The target is a DUF6892 domain-containing protein from Pseudomonadota, possibly a single domain of it: MNDNLKLLVLGWLYLEDEMIKSQLDNIHAMGFQDLIYGDNKKYAWFACIPEVRERILAIEISDKQLARVDYLSGECCDTHSMIMPNWDGTGDEFDLESFEGIEKLTNLKCLELLQLEKVIDGHKLLEMQLTEINSCEGLSDAIVIELERRGVVFS

The starting antibody Fv, with VH and VL each numbered sequentially: VH: EVQLVESGGGLVKPGGSLRLSCAASGFHFRYKFMNWVRQAPGKGLEWVGRIYPGSNNPPTDYAAPVKGRFTISRDDSKNTLYLQMNSLKSEDTAVYYCTTDISIGSSGSIKQYWGQGTLVTVSS VL: QSVLTQPPSVSGAPGQRVTISCTGSSSNPVERYLIYWYQQLPGTAPKLIIYGNSNRPSGVPDRFSASKSGPSASLAITGLQAEDEADYYCQSGLTIFVTVPVFGTGTKVTVL

Structure prediction before any mutation:
């Protein structure tokens, strides 16, 4: 699974799955945000914390957990806030570059607020059971036309 | 167009109960954190509580002054947020707004929606 | 209980600059949270005008700006206009590490 896709998936599962929530809460409890705050800070104000990103991406997600993901949003994401505590929605640090692994989200219905300009494999969305794509940018016209023909609502 | 419409406000005596509704349209209510925010006449904004998205007993959080007296619920099939207010006090007199969380997407889009508010007056 | 402190009022003549401070407490230090700003025109719901300490949503004029330095956040309005007369609120952010959103005490801006 693409790393930035995995961060979105974990961000949603934080709300839906107690095992994922517990693992993310344990990472947060390690206090890595102090590497940005306080007197002995290691990282700049708007920096990602690599120690947090590495630990979050090491979380294993079962097929049963993946099946619970019906929604992905570029807005979410508690995993983004853990990695980059001062992330303000600008910049491209969390932009998707690939949909690798998205086919494992067998119940995915809705995409929202995603920048998709860098995605090289947008055709993978045609293999999904999507019903709606909202406020997403950068998907090719050919893919948008075919998704609309299949009944996917764009707004 | 996105709309949030509160209803159910009115005059109630201290110790009474009231249920507010917030009808949502124009966005995917099912996936959003929803909040209640109140404003006493001539006063500032005060967060009341929130309810998480999710299909199974979504978590709720409350401000200290209302905890134990107020209950937030949602009905995703009706796109409706509720606030059950019990043991009302004169201090609960306010305009009550329903709102979404601030949505900041990687696309650079930012969205937050507010209703027009409904007035609750607690007076003997 | 956590409180974000703002001056009760500020005033300026048309075309001038006004600033509004938002100061946290030891229990709610501003430097650890993203700060948001709202404008509330009389008789209306609040409108978000600044998010993430300093960013403007689309449609908000660039005469509105904000910054954060140490224990304090600040909203500035330059080129003050009559329609800027409103109440302004700061709010601490909505991350997983802040489970209770906190509004500032509010500031009335008067255009002389």
């Amino acid at each position: 699974m693409n790393d930035n896709l995995k961060l979105l998936v974990l961000g949603w599962l934080y709300l839906e799955d107690e095992m994922i929530k517990s693992q993310l809460d344990n990472i947060h409890a390690m206090g890595f945000q102090d590497l940005i705050y306080g007197d002995n800070k290691k990282y700049a104000w708007f920096a990602c914390i690599p120690e947090v990103r590495e630990r979050i991406l090491a979380i294993e997600i079962s097929d049963k957990q993946l099946a619970r993901v019906d929604y992905l949003s570029g807005e979410c994401c508690d995993t983004h806030s853990m990695i980059m505590p001062n992330w303000d929605g600008t910049g491209d640090e969390f932009d998707l570059e690939s949909f690798e692994g998205i086919e494992k989200l067998t119940n995915l219905k809705c995409l929202e607020l995603l920048q998709l300009e860098k995605v090289i494999d947008g055709h993978k969305l045609l293999e999904m059971q999507l019903t709606e794509i909202n406020s997403c940018e950068g998907l090719s016209d050919a893919i948008v036309i075919e998704l609309e023909r299949r009944g996917v609502v764009f707004s | 167009e996105v709309q949030l419409v509160e209803s159910g406000g009115g005059l109630v005596k201290p110790g009474g109960s009231l249920r507010l509704s917030c009808a949502a349209s124009g966005f995917h209510f099912r996936y959003k954190f929803m909040n209640w925010v109140r404003q006493a006449p001539g006063k500032g904004l005060e967060w009341v509580g929130r309810i998480y998205p999710g299909s199974n007993n979504p978590p709720t959080d409350y401000a200290a002054p209302v905890k134990g007296r107020f209950t937030i619920s949602r009905d995703d099939s009706k796109n409706t947020l509720y606030l059950q207010m019990n043991s009302l006090k004169s201090e609960d007199t306010a305009v009550y707004y329903c709102t979404t969380d601030i949505s900041i997407g990687s696309s650079g889009s930012i969205k937050q929606y507010w209703g027009q508010g409904t007035l609750v007056t607690v007076s003997s | 209980q956590s409180v974000l402190t703002q001056p009760p009022s500020v005033s300026g003549a048309p075309g001038q600059r006004v600033t509004i401070s938002c100061t946290g407490s030891s229990s709610n230090p501003v430097e650890r949270y993203l700060i948001y700003w709202y404008q509330q025109l009389p008789g209306t719901a609040p409108k978000l005008i600044i998010y993430g300490n300093s960013n403007r949503p689309s449609g908000v004029p660039d005469r509105f700006s904000a910054s954060k330095s140490g224990p304090s956040a600040s909203l500035a309005i330059t080129g003050l206009q009559a329609e800027d007369e409103a109440d302004y609120y700061c709010q601490s952010g909505l991350t997983i590490f802040v489970t209770v959103p906190v509004f500032g005490t509010g500031t009335k801006v008067t255009v002389l």

All structures and outcomes here were computed by a prediction model, and real binding may differ.

The first trial, VH R30→K / VH S107→D / VL L34→Q, was expected to give a much weaker binder than the starting design, which remained the baseline. VH R30 had formed a salt bridge with target D70, VH S107 had rested against target L114, Q115 and E137, and VL L34 had grazed target N86 and W87. The variant could not be placed reliably, so its contacts were unknown. An aspartate beside target E137 may have been repelled, but it was not tested alone.

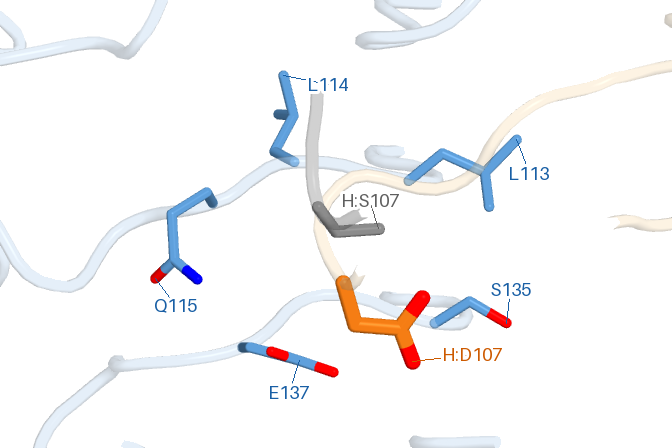
VH S107→D overlaid on the earlier pose near target L114, Q115 and E137, with the old side chain gray, the new one orange and target residues blue. Dashes in these pictures mark polar contacts in a single prediction; a bond that most other predictions lack is treated as absent in the text.

With VL E31→Q / VL G52→T, the Fv was expected to be a weaker binder, and both replacements were dropped. VL E31 had only brushed target Y37 and W45, and VL G52 target D88. Again no dependable pose emerged, and such faint contacts did little to explain the loss.

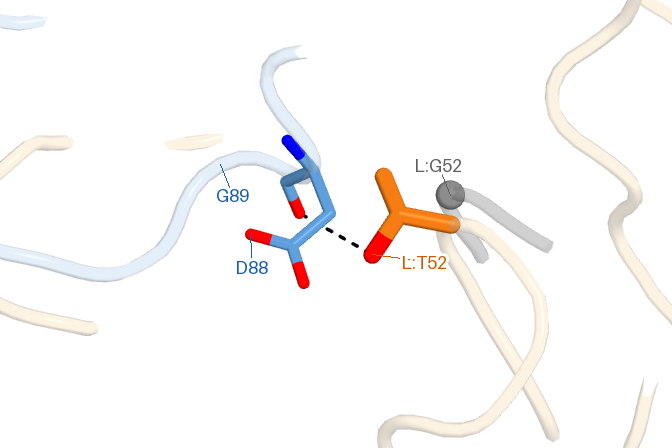
VL G52→T beside target D88 and G89.

VH Y52→N / VL T99→K was expected to make a much stronger binder and became the baseline. The VH tyrosine had packed against target L15, which the smaller asparagine hardly reached, and VL position 99 had no persistent contact either way. Elsewhere, VH S107 gained a main-chain hydrogen bond with target L113. Removing the ring may have let the loops settle better, though the two replacements could not be separated.

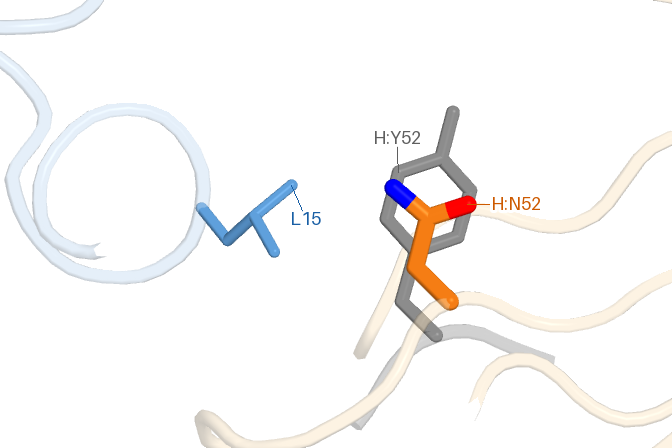
VH Y52→N next to target L15.

Next, VH H28→L / VL L94→G gave what was expected to be a stronger binder, and both were kept. The histidine had hydrogen-bonded to target E132, whereas the leucine lay against target E112, and nearby VH Y31 gained packing on target C110. VL position 94 made no lasting contact, while VL F97 lost target M82. Nonpolar packing on these target strands may have been worth more than an exposed hydrogen bond.

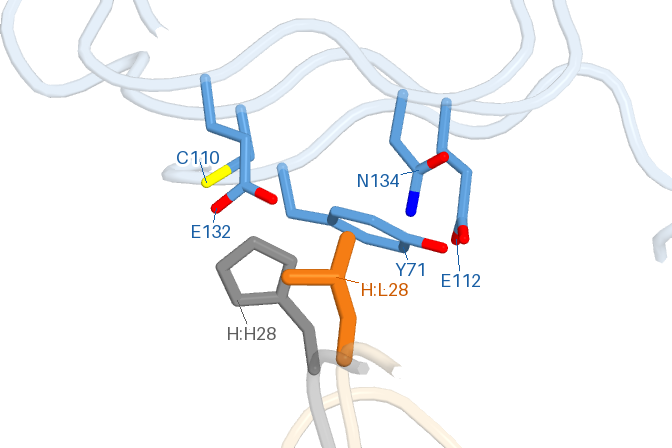
VH H28→L among target C110, E112, E132 and N134.

A weaker binder was expected from VH N52→E / VH P53→T / VL N55→R, so the baseline stood. The arginine added a salt bridge to target D88 and a hydrogen bond to target T90, where the asparagine had only packed. However, VH position 53 lost its packing on target W12, the VH R30 bridge to target D70 broke, and VH I104 left target G89. VH position 52 still only skimmed target L15. The losses apparently outweighed the new polar contacts.

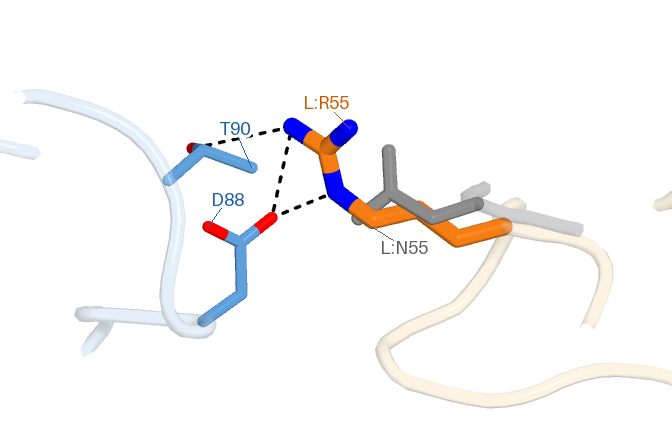
VL N55→R with target D88 and T90.

VL P29→I / VL T95→S / VL P101→S was expected to yield a stronger binder and was carried forward. Of the old residues, only VL T95 had reached the target, lightly, at S81 and P85, and none of the new ones held a contact. Replacing the prolines may have relaxed CDR-L1 and CDR-L3, but the contacts offered no explanation.

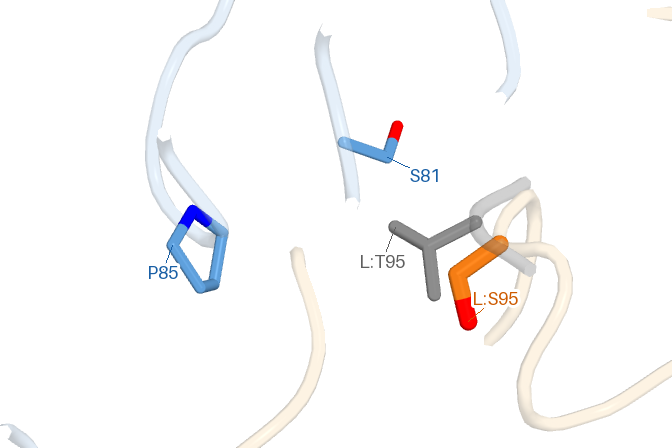
VL T95→S near target S81 and P85.

The variant carrying VH L28→Q / VL F97→Y was expected to be a weaker binder and was set aside. The glutamine traded packing on target E112 and N134 for a hydrogen bond to target E132, much like the original histidine. The tyrosine stayed on target H28 and hydrogen-bonded to target D25 but left target Q33. VH Y31 also lost its hydrogen bond to target D70. Both positions seemed better served by nonpolar side chains, though either could have caused the decline.

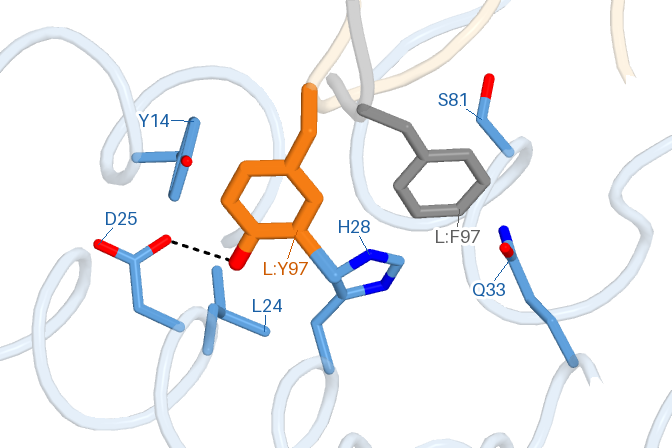
VL F97→Y among target D25, H28 and Q33.

VH Y31→L / VL R32→T was expected to produce a far weaker binder and was discarded. VH Y31 had packed against target W12, D70, Y71 and C110 and hydrogen-bonded to that aspartate, while VL R32 had paired with target D34 and lain on target Y37. The variant had no trustworthy pose. Leucine lacks the flat ring and hydroxyl, and threonine the reach and charge, so anchors on both chains were probably lost together.

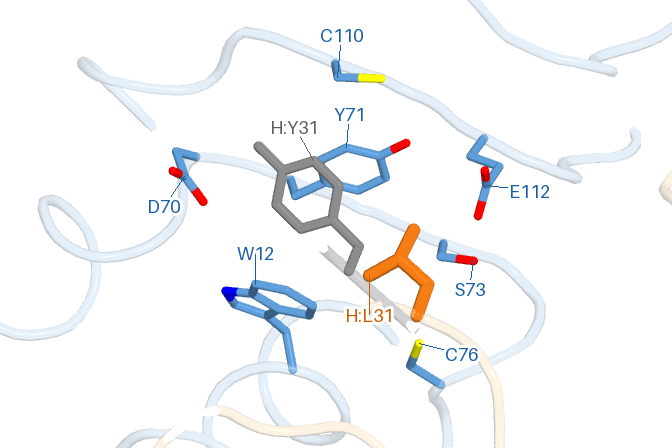
VH Y31→L with target W12, D70, Y71 and C110.

For VH Y31→R / VH S106→R, the expectation was a much weaker binder, leaving the baseline unchanged. VH R31 kept target W12 and Y71 and formed a salt bridge with target D70, but lost target C110. VH R106 paired with target D95, giving up the serine's hydrogen bonds to the backbone of target G74, L113 and Q115. VH L28 and P53 slipped off target E112 and W12, and VH I104 lost its main-chain bond to target C76. Charge pairing seemed a poor substitute for close fit.

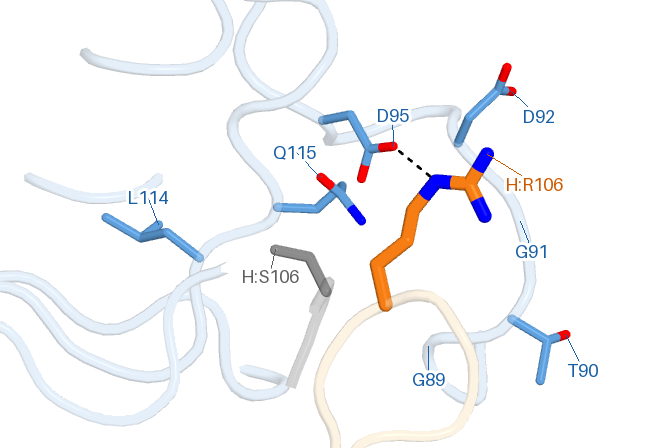
VH S106→R near target D92, D95 and Q115.

VH S109→A / VL L34→V was expected to leave binding about the same and was not adopted. The alanine grazed target L113 and S135 as the serine had, and the valine lost the leucine's faint touch on target N86 and W87. Both positions appeared peripheral enough to accept modest trimming.

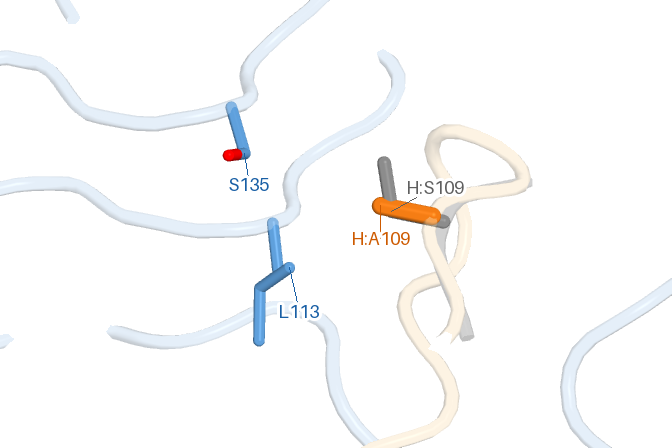
VH S109→A beside target L113 and S135.

Introducing VH I104→R / VL R32→I was expected to make a weaker binder, and the baseline held. The new VH arginine kept the main-chain bond to target C76 and reached the backbone of target W87, but gave up packing on target D88 and G89. The VL isoleucine still lay on target Y37 but could not pair with target D34. Either loss could have been responsible.

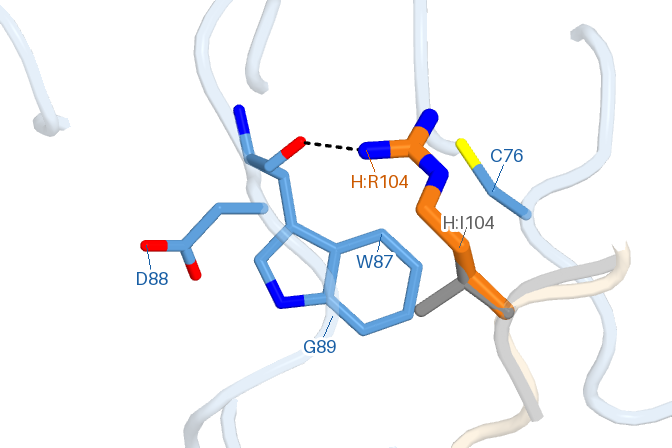
VH I104→R with target C76, W87, D88 and G89.

VH G54→S / VH S106→W was expected to be an equally good binder, so it was not taken up. The new serine hydrogen-bonded to the backbone of target L15. The tryptophan exchanged the old serine's hydrogen bonds for packing on target L113, L114, Q115 and E137 and a bond to the backbone of target S135. VH R30 switched from target D70 to E16. A bulky residue could evidently fit at VH position 106, perhaps because its packing repaid the lost bonds.

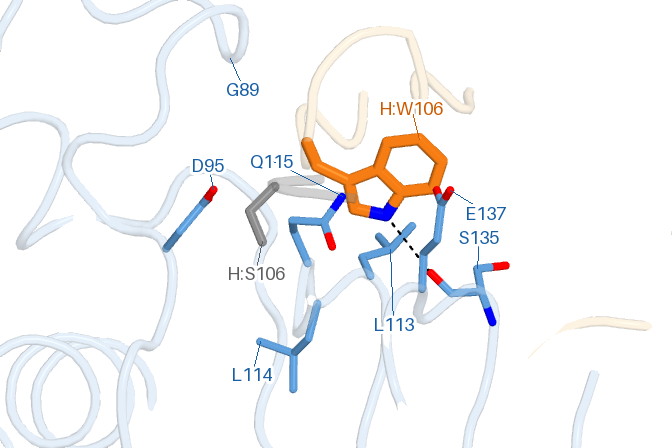
VH S106→W against target L113, L114, Q115 and E137.

No real change in binding was expected from VH K111→R / VL Y51→Q, and neither was retained. Like the lysine, the arginine packed on target L113 and hydrogen-bonded to target S135. The glutamine packed on target D88, which the framework tyrosine had only brushed. New bonds to the backbone of target D88 and G89 may have offset those lost between VH Y31 and target D70 and between VH S107 and target L113.

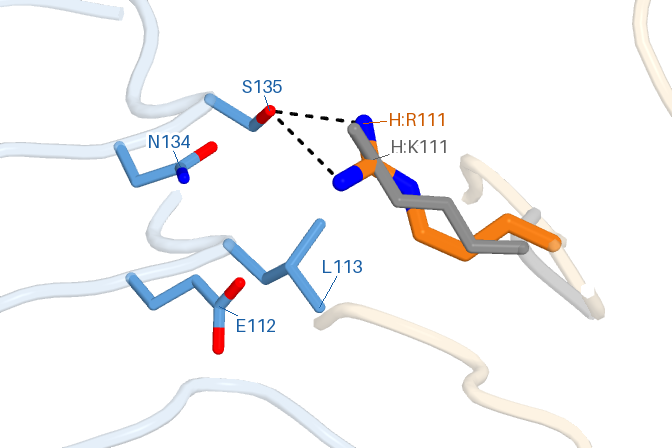
VH K111→R near target L113 and S135.

VH R30→N / VH S55→R / VH S107→V was expected to give a binder of similar strength, and the baseline stayed. The asparagine abandoned target D70, and the arginine packed on target E16. The valine kept packing on target L113, L114 and E137 without the serine's hydrogen bonds, while VH S106 traded its bonds to target G74 and L113 for one to target D95. The VH R30 salt bridge therefore looked dispensable in this setting, and VH position 107 accepted a small neutral residue.

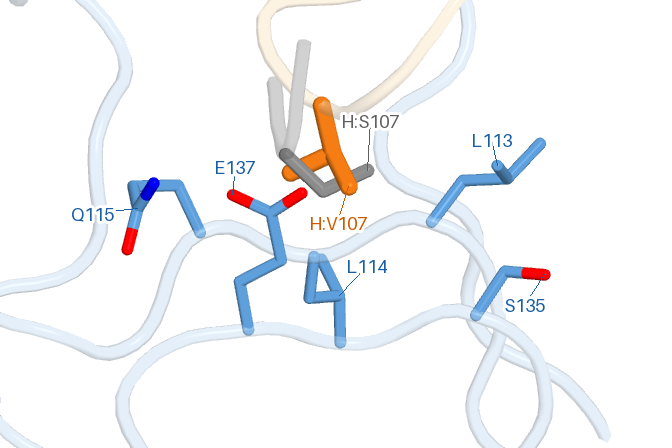
VH S107→V among target L113, L114, Q115 and E137.

The best design, expected to be a much stronger binder than the start, combined VH H28→L / VH Y52→N with VL P29→I / VL L94→G / VL T95→S / VL T99→K / VL P101→S: VH: EVQLVESGGGLVKPGGSLRLSCAASGFLFRYKFMNWVRQAPGKGLEWVGRINPGSNNPPTDYAAPVKGRFTISRDDSKNTLYLQMNSLKSEDTAVYYCTTDISIGSSGSIKQYWGQGTLVTVSS VL: QSVLTQPPSVSGAPGQRVTISCTGSSSNIVERYLIYWYQQLPGTAPKLIIYGNSNRPSGVPDRFSASKSGPSASLAITGLQAEDEADYYCQSGGSIFVKVSVFGTGTKVTVL

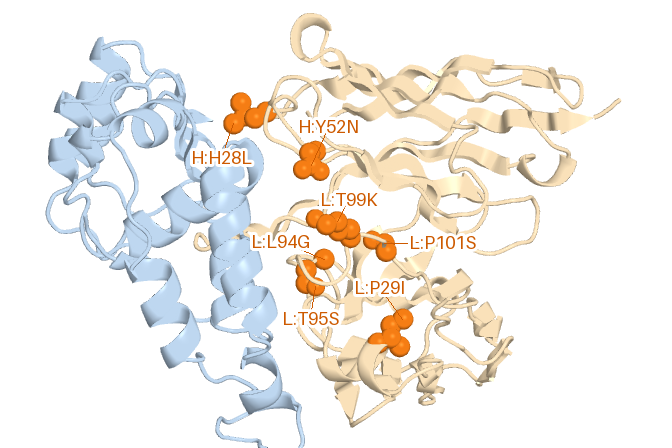
The final complex, with the target pale blue, the binder pale orange and side chains that differ from the start as orange spheres.

Although every replacement was tested alongside others, the predictions favored a consistent pattern. In CDR-H1, they favored tyrosine at VH 31 against target W12, D70, Y71 and C110, and leucine at VH 28 on target E112 and N134. VH K32, never varied, paired with target E75 and E112. Around target W12 and L15, the preferred design had VH F33 and P53, with asparagine rather than tyrosine at VH 52.

In CDR-H3, the predictions favored isoleucine at VH 104 and neutral residues at VH 106 and 107 along target L113 to Q115, where serines made backbone hydrogen bonds but tryptophan and valine, respectively, were tolerated. Lysine or arginine suited VH 111. The light chain did best with arginine at VL 32 for target D34 and Y37, nonpolar VL I96 on target D78 and M82, and VL F97 on target H28 and Q33.

The predictions argued against removing VH Y31 or VL R32, placing aspartate near target E137, or adding arginines at the cost of existing packing. Acidic as this surface was, new salt bridges alone did not make a stronger predicted binder.